Interviewer: The target is archaemetzincin from Caldisphaera: MGNLKIIIQPIGITNAEDVDYLAENLSKSFPFDITIFPVIWSMQPPYGSYNIERMQYNADLINNFLANYYKDYIKDNVYVLGIAGFDGYYEGLNFVFGLANIDLRVATVYTERLKDAGSLNIYKERLLKESIHELGHLFGLGHCKNKGCVMNFSNNLEEVDKKGKDFCEECKLKLKKFKYQLQNQ

The starting design is a 65-residue minibinder: MFEEFLKKLSPEEAEEVKRLFRKYGINFEQFMRYYKRYGKKKIQEFLKDPELRKLFEFFVREMKK

Predicted structure:
């Protein structure tokens, strides 16, 4: 059983450098080694995933599409993080910053709302925080109320900006237990 | 560098490469760094899209010239 592996897959029109940025920075926040494979070619979102009235993509359909696309890879210690260049929603919510499906081993981050004109550094930090947050869900973490923990729930950009990019000690302990359990499968 | 690469190709080949780069959001300089870093075999493991497989095979042949 090797290290955890993350495939980073852009979807739709994205900033080409986002996958490089995540490949350089994502693993730094985790208490174990993670191998990142950044994909530098985007894929198109599946037909029928767009809701015309909302002008948004259904995040559940995007996650299912990615799971099916990568099904031959996911059967080991491999997870997929999709980076969507559009706005996403989940039924019952006005929008989402991301969605994790633990059973599918797939998460996505929706970048449309993370953008801030004239501030690439803020965008990159938001992208990193939300990517770490969704991977935390994939690794079994729920939302955390410890101040500044990256697993804090965020309803808006102010809350994303207020939380940190690091896991609190409680969440780090849970992540180490997750890794140990994965190695003993 | 992309323009120099395109000049080595027929007009039809150059247009198809440009179309695919736009469709899949590929930056040529990023692609060349990616190819140098990961190599042919590792990249092929993740190329499921037939169009991208053909594009990558085409690049490998042209890079050997």
């Amino acid at each position: 059983m090797g290290n955890l592996k993350i495939i980073i897959q852009p979807i739709g029109i994205t900033n080409a450098e986002d996958v490089d940025y995540l490949a350089e920075n994502l693993s730094k926040s985790f208490p174990f080694d993670i191998t990142i494979f950044p994909v530098i070619w985007s894929m198109q979102p599946p037909y029928g995933s767009y809701n015309i009235e909302r002008m948004q993509y259904n995040a559940d359909l995007i996650n299912n599409f990615l799971a099916n696309y990568y099904k031959d890879y996911i059967k080991d210690n491999v997870y997929v993080l999709g980076i969507a260049g559009f706005d996403g929603y989940y039924e019952g919510l006005n929008f989402v910053f991301g969605l994790a499906n633990i059973d599918l081993r797939v998460a996505t981050v929706y970048t449309e709302r993370l953008k801030d004109a004239g501030s690439l550094n803020i965008y990159k930090e938001r992208l990193l925080k939300e990517s770490i947050h969704e991977l935390g869900h994939l690794f079994g973490l729920g939302h955390c109320k410890n101040k500044g923990c990256v697993m804090n729930f965020s309803n808006n950009l102010e809350e994303v900006d207020k939380k940190g990019k690091d896991f609190c000690e409680e969440c780090k302990l849970k992540l180490k237990k997750f890794k140990y359990q994965l190695q003993n499968q | 560098m992309f323009e120099e690469f395109l000049k080595k190709l027929s007009p039809e080949e150059a247009e198809e490469v440009k179309r695919l780069f736009r469709k899949y959001g590929i930056n040529f300089e990023q692609f060349m760094r990616y190819y140098k870093r990961y190599g042919k075999k590792k990249i092929q493991e993740f190329l499921k899209d037939p169009e991208l497989r053909k594009l990558f095979e085409f690049f490998v042949r042209e890079m050997k010239k």

Where do they meet?

Designer: Along a target strand and loop running from F37 to Q44, rich in hydrophobic side chains. Target helices flank it, one presenting A16 and D20, another Y69 and Y73. All structures and outcomes here are computed, and none is confirmed by experiment.

Interviewer: The first step makes the binder changes R33→K and Y38→H. R33 forms a salt bridge with target D20, and Y38 rests against target F37 and P38. Does predicted binding drop?

Designer: Yes, it drops, and the complex has no reliable arrangement. Lysine keeps the charge but loses arginine's forked hydrogen bonding, while histidine offers a smaller ring. Either could matter. The start remains the baseline, the design each step builds on.

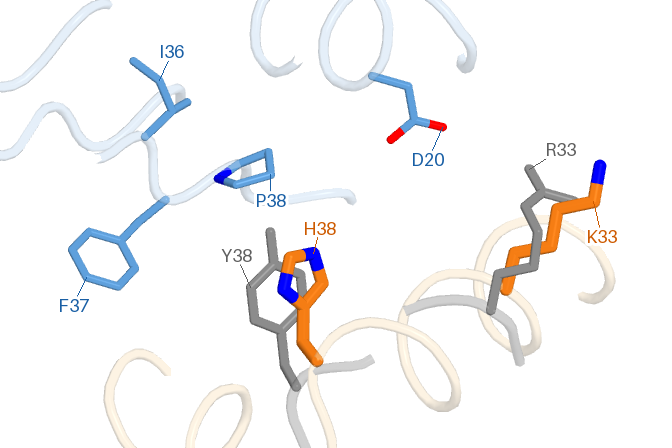
R33→K and Y38→H near target D20, F37 and P38, with old side chains gray, new ones orange and target residues blue. Dashes in these pictures mark polar contacts in a single prediction; the text follows the consensus of the predictions, so the two can differ.

Interviewer: Binder L47, in a loop, leans on target W41. Is L47→V tolerated without loss of predicted affinity?

Designer: Yes, it even improves greatly, giving a new baseline. Valine still touches W41. Binder Y34 trades its hydrogen bond to target P38's backbone for one to D20, and binder Y34 and I43 leave W41. Binder N27 reaches target A16, and binder F46's backbone bonds to target Y69. The shorter side chain may let the whole interface settle differently.

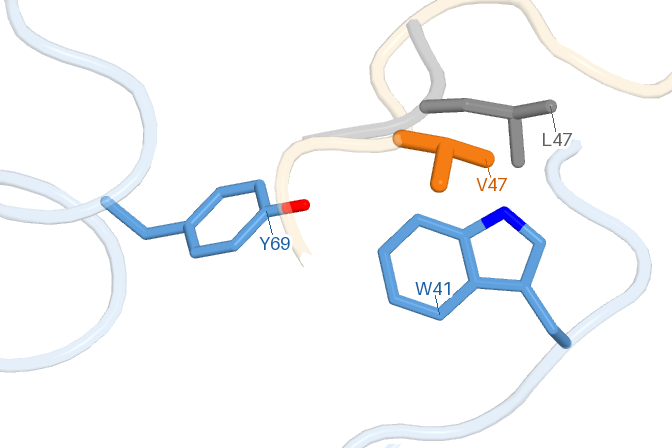
L47→V beside target W41 and Y69.

Interviewer: Next come Y24→R and F56→L. Both old rings contact target W41, and Y24 pairs backbones with target S42. Which way does predicted affinity move?

Designer: Sharply downward, with no dependable placement, so the baseline stands. Arginine can still make backbone bonds, but may be a poor neighbor for tryptophan here. I can't separate its effect from leucine's.

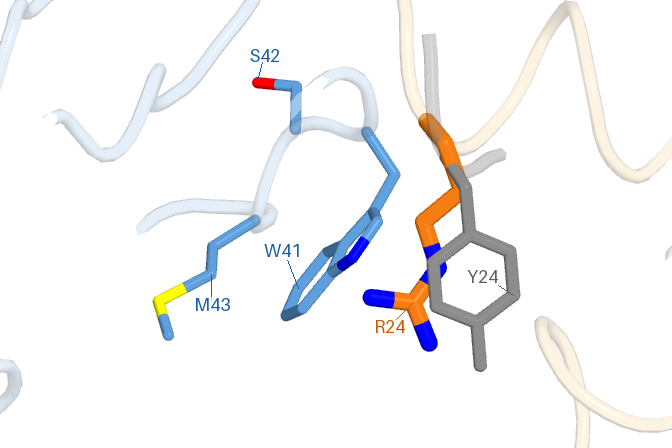
Y24→R near target W41 and S42, overlaid on the baseline pose.

Interviewer: Binder I26 touches target W41, and binder F31 touches target I40. Your call on I26→D with F31→V: keep, cut or indifferent?

Designer: Cut; predicted binding is much worse and the docking becomes uncertain. Aspartate would put a charge against a hydrophobic surface, and valine may fall short of I40. Either could be responsible.

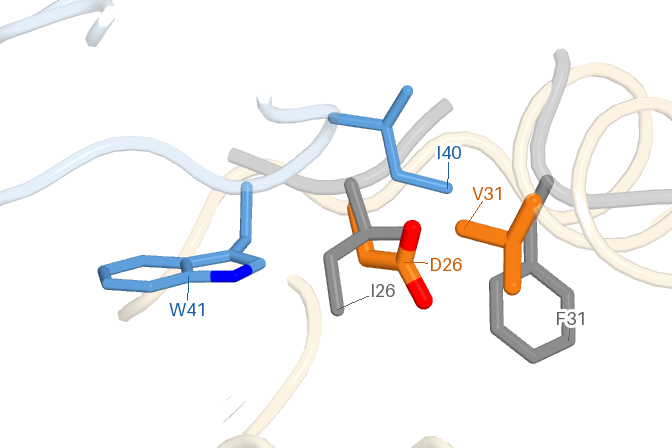
I26→D and F31→V by target I40 and W41, overlaid on the baseline pose.

Interviewer: In this baseline, binder Y38 has no lasting target contact. Should I prioritize Y38→Q?

Designer: No particular reason; predicted binding is about the same, so Y38 stays. Glutamine doesn't engage the target either, which suggests the ring is dispensable in this pose.

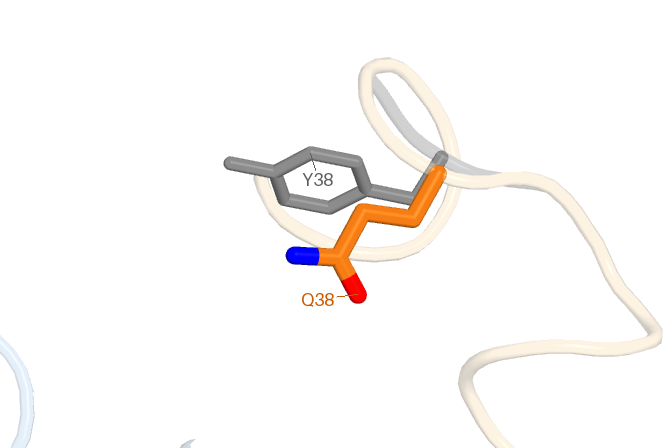
Y38→Q, with no target residue close enough to draw.

Interviewer: Take F46→I with L52→H. F46 nestles among target I7, F37, Y70 and Y73, and L52 meets target W41. Does modelled binding fall?

Designer: Yes, steeply, and no convincing complex emerges. Isoleucine may fill that aromatic pocket poorly, while histidine brings polarity to W41. Both are discarded.

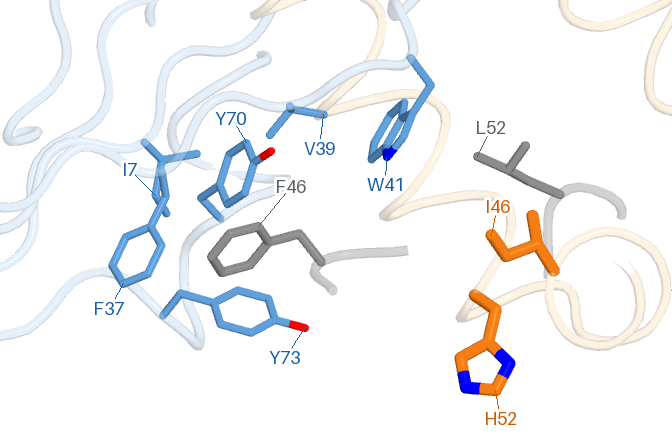
F46→I and L52→H among target I7, F37, W41, Y70 and Y73, overlaid on the baseline pose.

Interviewer: Binder K42 only grazes target F37, and binder E45 holds no consistent contact. Is predicted affinity preserved with K42→G and E45→K?

Designer: Yes, and it improves, so both join the baseline. G42 stays clear of the target, while K45 lies against F37. Lysine's long hydrocarbon stem plausibly suits that ring, though glycine could also help by making room.

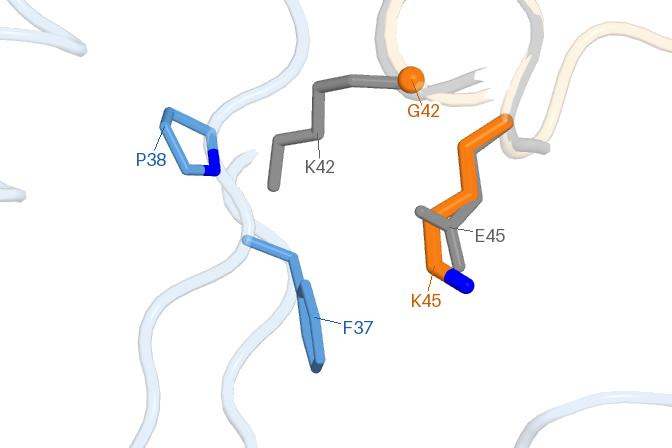
K42→G and E45→K near target F37 and P38.

Interviewer: Now Y34→F and V47→L. Y34 hydrogen-bonds to target D20 and touches target P38 and I40, while V47 contacts target W41. Where does predicted affinity go?

Designer: Far down, without a trustworthy pose, so neither is kept. Phenylalanine lacks the hydroxyl that bonds to D20, but restoring leucine undoes an earlier gain and might explain the loss by itself.

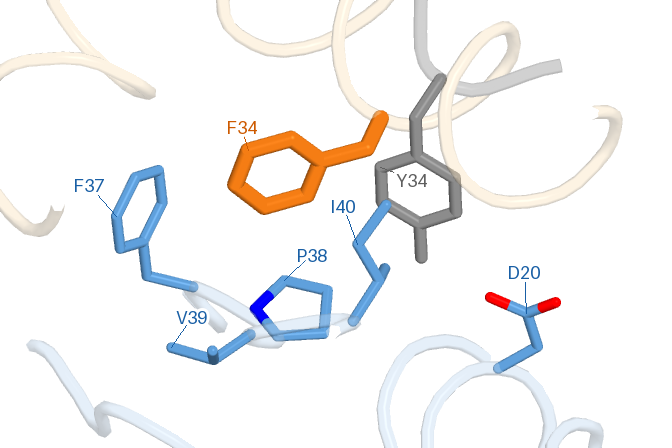
Y34→F near target D20, P38 and I40.

Interviewer: Binder K23 just brushes target S42 and Q44. Keep or cut K23→A, or are you indifferent?

Designer: Cut; computed binding worsens greatly, and the binder finds no clear position. Such light contacts don't explain so large a loss.

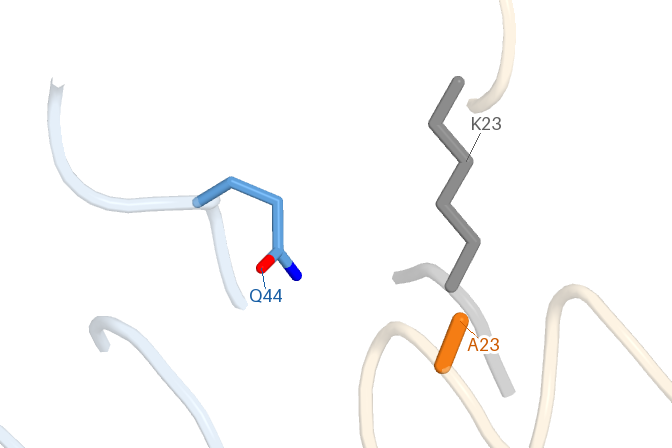
K23→A beside target Q44.

Interviewer: Then K23→Q, at that same position, with K48→F. Binder K48 lies against target Y69 and hydrogen-bonds to it, including to its backbone. Is this variant a priority?

Designer: No, predicted binding falls a long way and the pose is unresolved. Phenylalanine's side chain cannot donate a hydrogen bond, but losing K23 may be enough, given the alanine result. Both lysines stay.

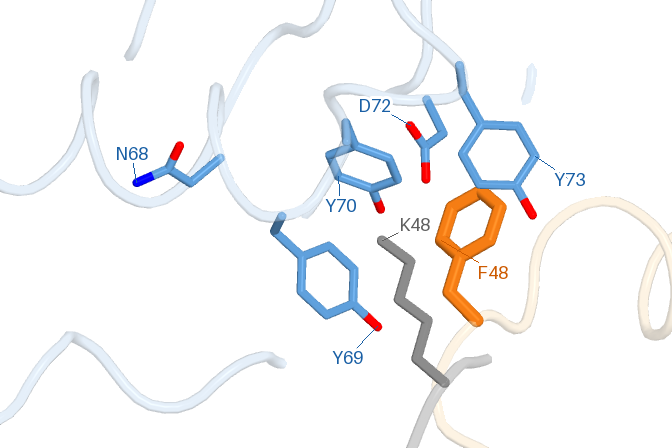
K48→F near target Y69, Y70 and Y73.

Interviewer: Judge F31→Y, where the binder's ring meets target I40. Does predicted binding drop?

Designer: No, it holds about steady, and the baseline keeps F31. Tyrosine still covers I40, binder I43 joins it, and binder K45's backbone bonds to target Y73. The ring probably does the work, with the hydroxyl adding little.

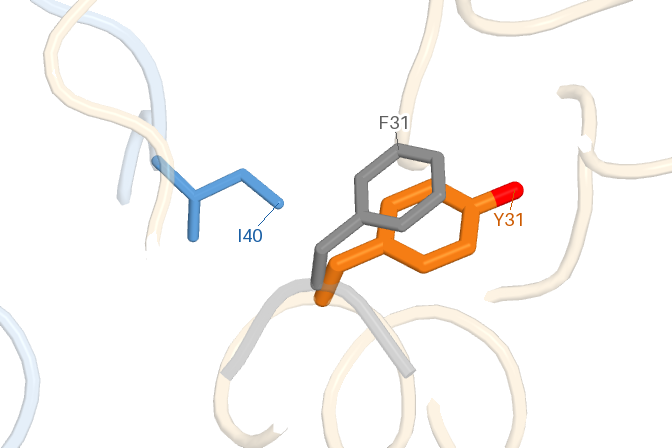
F31→Y against target I40.

Interviewer: Binder K45 rests on target F37, and F46's pocket now includes target V39. Are K45→E and F46→M tolerated in the prediction?

Designer: No, much affinity is lost, along with any definite pose, and both are dropped. Glutamate may give up the F37 contact, and flexible methionine may be a poor substitute for a flat ring.

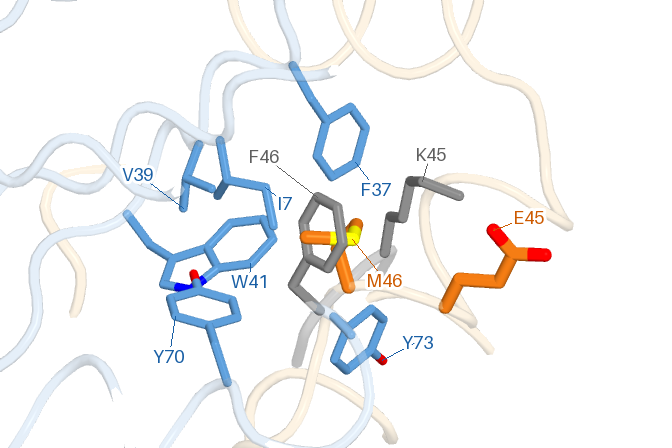
K45→E and F46→M near target I7, F37, V39 and Y73.

Interviewer: With F46→Y in that pocket, and K48→E at the contact with target Y69, which way does expected affinity move?

Designer: Strongly downward, with the placement in doubt, so the baseline holds. The pocket may not accommodate a hydroxyl, and glutamate can't donate lysine's hydrogen bond to a backbone carbonyl. The blame could lie with either.

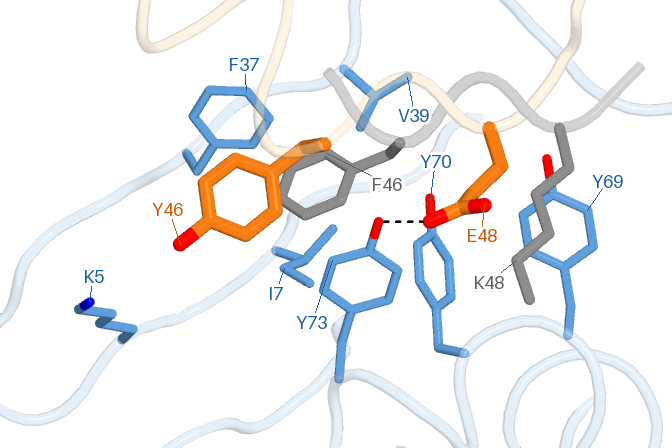
F46→Y and K48→E near target I7, F37, Y69 and Y73.

Interviewer: Binder M32 has no regular target contact, while binder F56 touches target W41. What's your call on M32→L with F56→V?

Designer: Keep; predicted binding improves, and this becomes the baseline. Neither new residue makes steady contact with the target. Removing the bulky ring may ease crowding around W41, though this step can't rule out help from leucine.

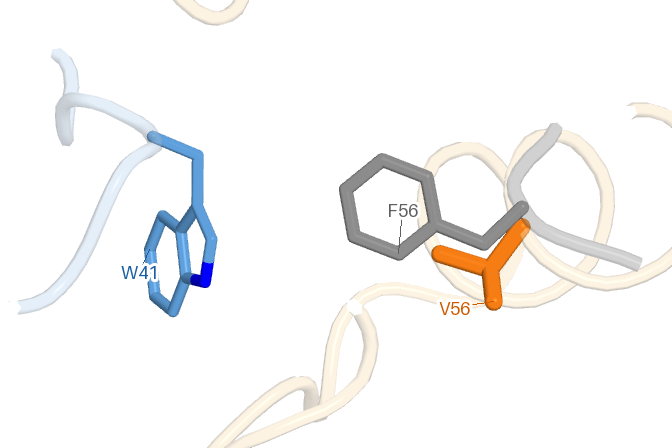
F56→V near target W41.

Interviewer: Should I prioritize V56→F with V60→I? Neither binder valine steadily touches the target.

Designer: No, modelled binding falls sharply, so the valines stay. F56 regains target W41, and I60 remains out of contact. Binder K45 leaves target F37 and gains a backbone bond to target Y73. The restored ring may be shifting the fit unfavorably.

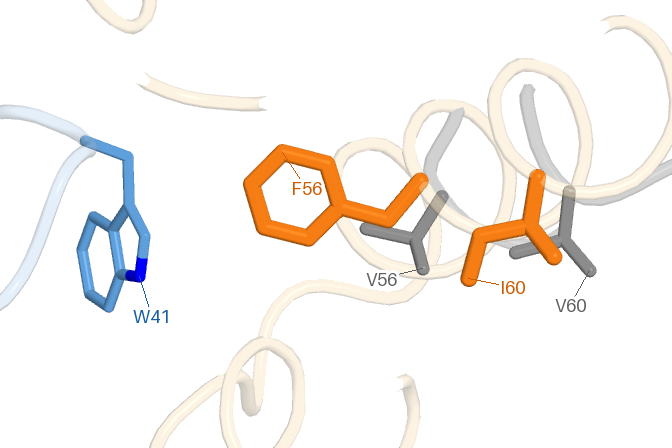
V56→F and V60→I near target W41.

Interviewer: Binder Q44 and F59 also lack stable target contacts. Does predicted binding drop with Q44→L and F59→L?

Designer: No, it is roughly level, and the baseline is unchanged. Neither leucine engages the target, which probably explains the indifference. Binder I43 picks up target I40 and binder K45's backbone bonds to target Y73, without evident benefit.

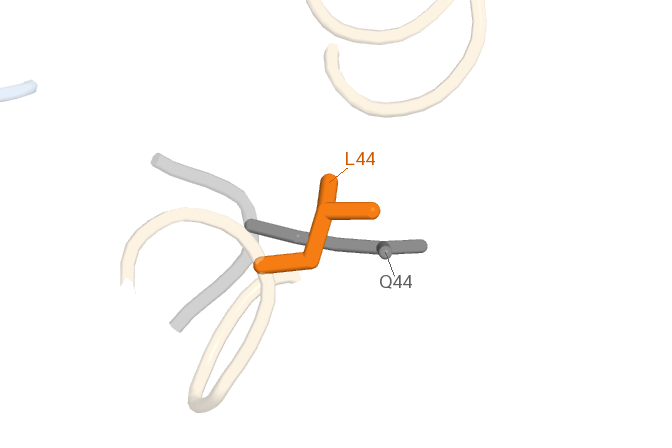
Q44→L, with no target residue near enough to show.

Interviewer: Binder V56 sits clear of the target. Is V56→F alone tolerated without loss of predicted affinity?

Designer: No, the loss is large and the pose unreliable, so valine stays. This isolates position 56: in this baseline phenylalanine is disfavored, perhaps through crowding, even though it can reach target W41.

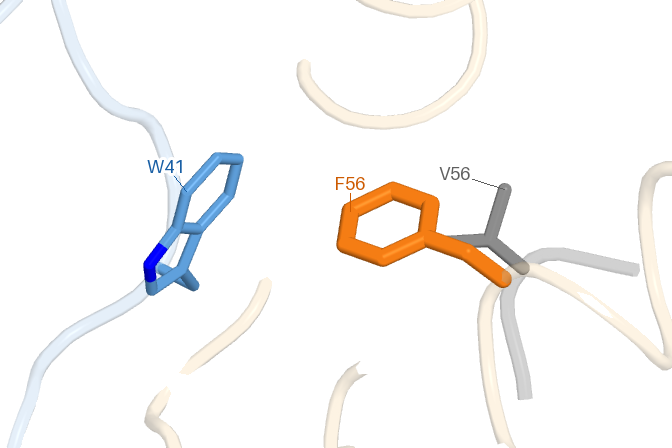
V56→F near target W41.

Interviewer: Which design is best overall?

Designer: The one carrying M32→L, K42→G, E45→K, L47→V and F56→V. It is predicted to bind far better than the start, with a confidently modelled interface: MFEEFLKKLSPEEAEEVKRLFRKYGINFEQFLRYYKRYGKKGIQKFVKDPELRKLVEFFVREMKK

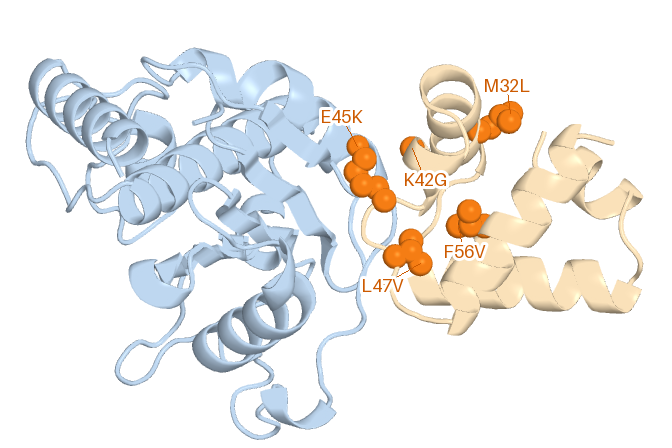
The final complex, target pale blue and binder pale orange, with side chains that differ from the start as orange spheres.

Interviewer: So what does this target want from a binder?

Designer: The predictions favor hydrophobic contact around target W41 without excess bulk: binder I26, V47 and L52 touching it, and a small residue at 56. They favor F46 in the pocket of target I7, F37, V39, Y70 and Y73, and phenylalanine or tyrosine at 31 against target I40.

Around that core, binder Q30, R33 and Y34 supply polar partners for target D20, K45 lies on target F37, and K48 bonds to target Y69. Binder K23 and Y24 make backbone bonds to target Q44 and S42, and K23 matters more than its contacts suggest. Binder positions 38, 44 and 59 look permissive.

The clearest things to avoid are leucine at 47, phenylalanine at 56 and alanine at 23. The predictions also discourage charged or polar replacements around target W41 and substitutes for binder F46, though that evidence comes only from paired changes.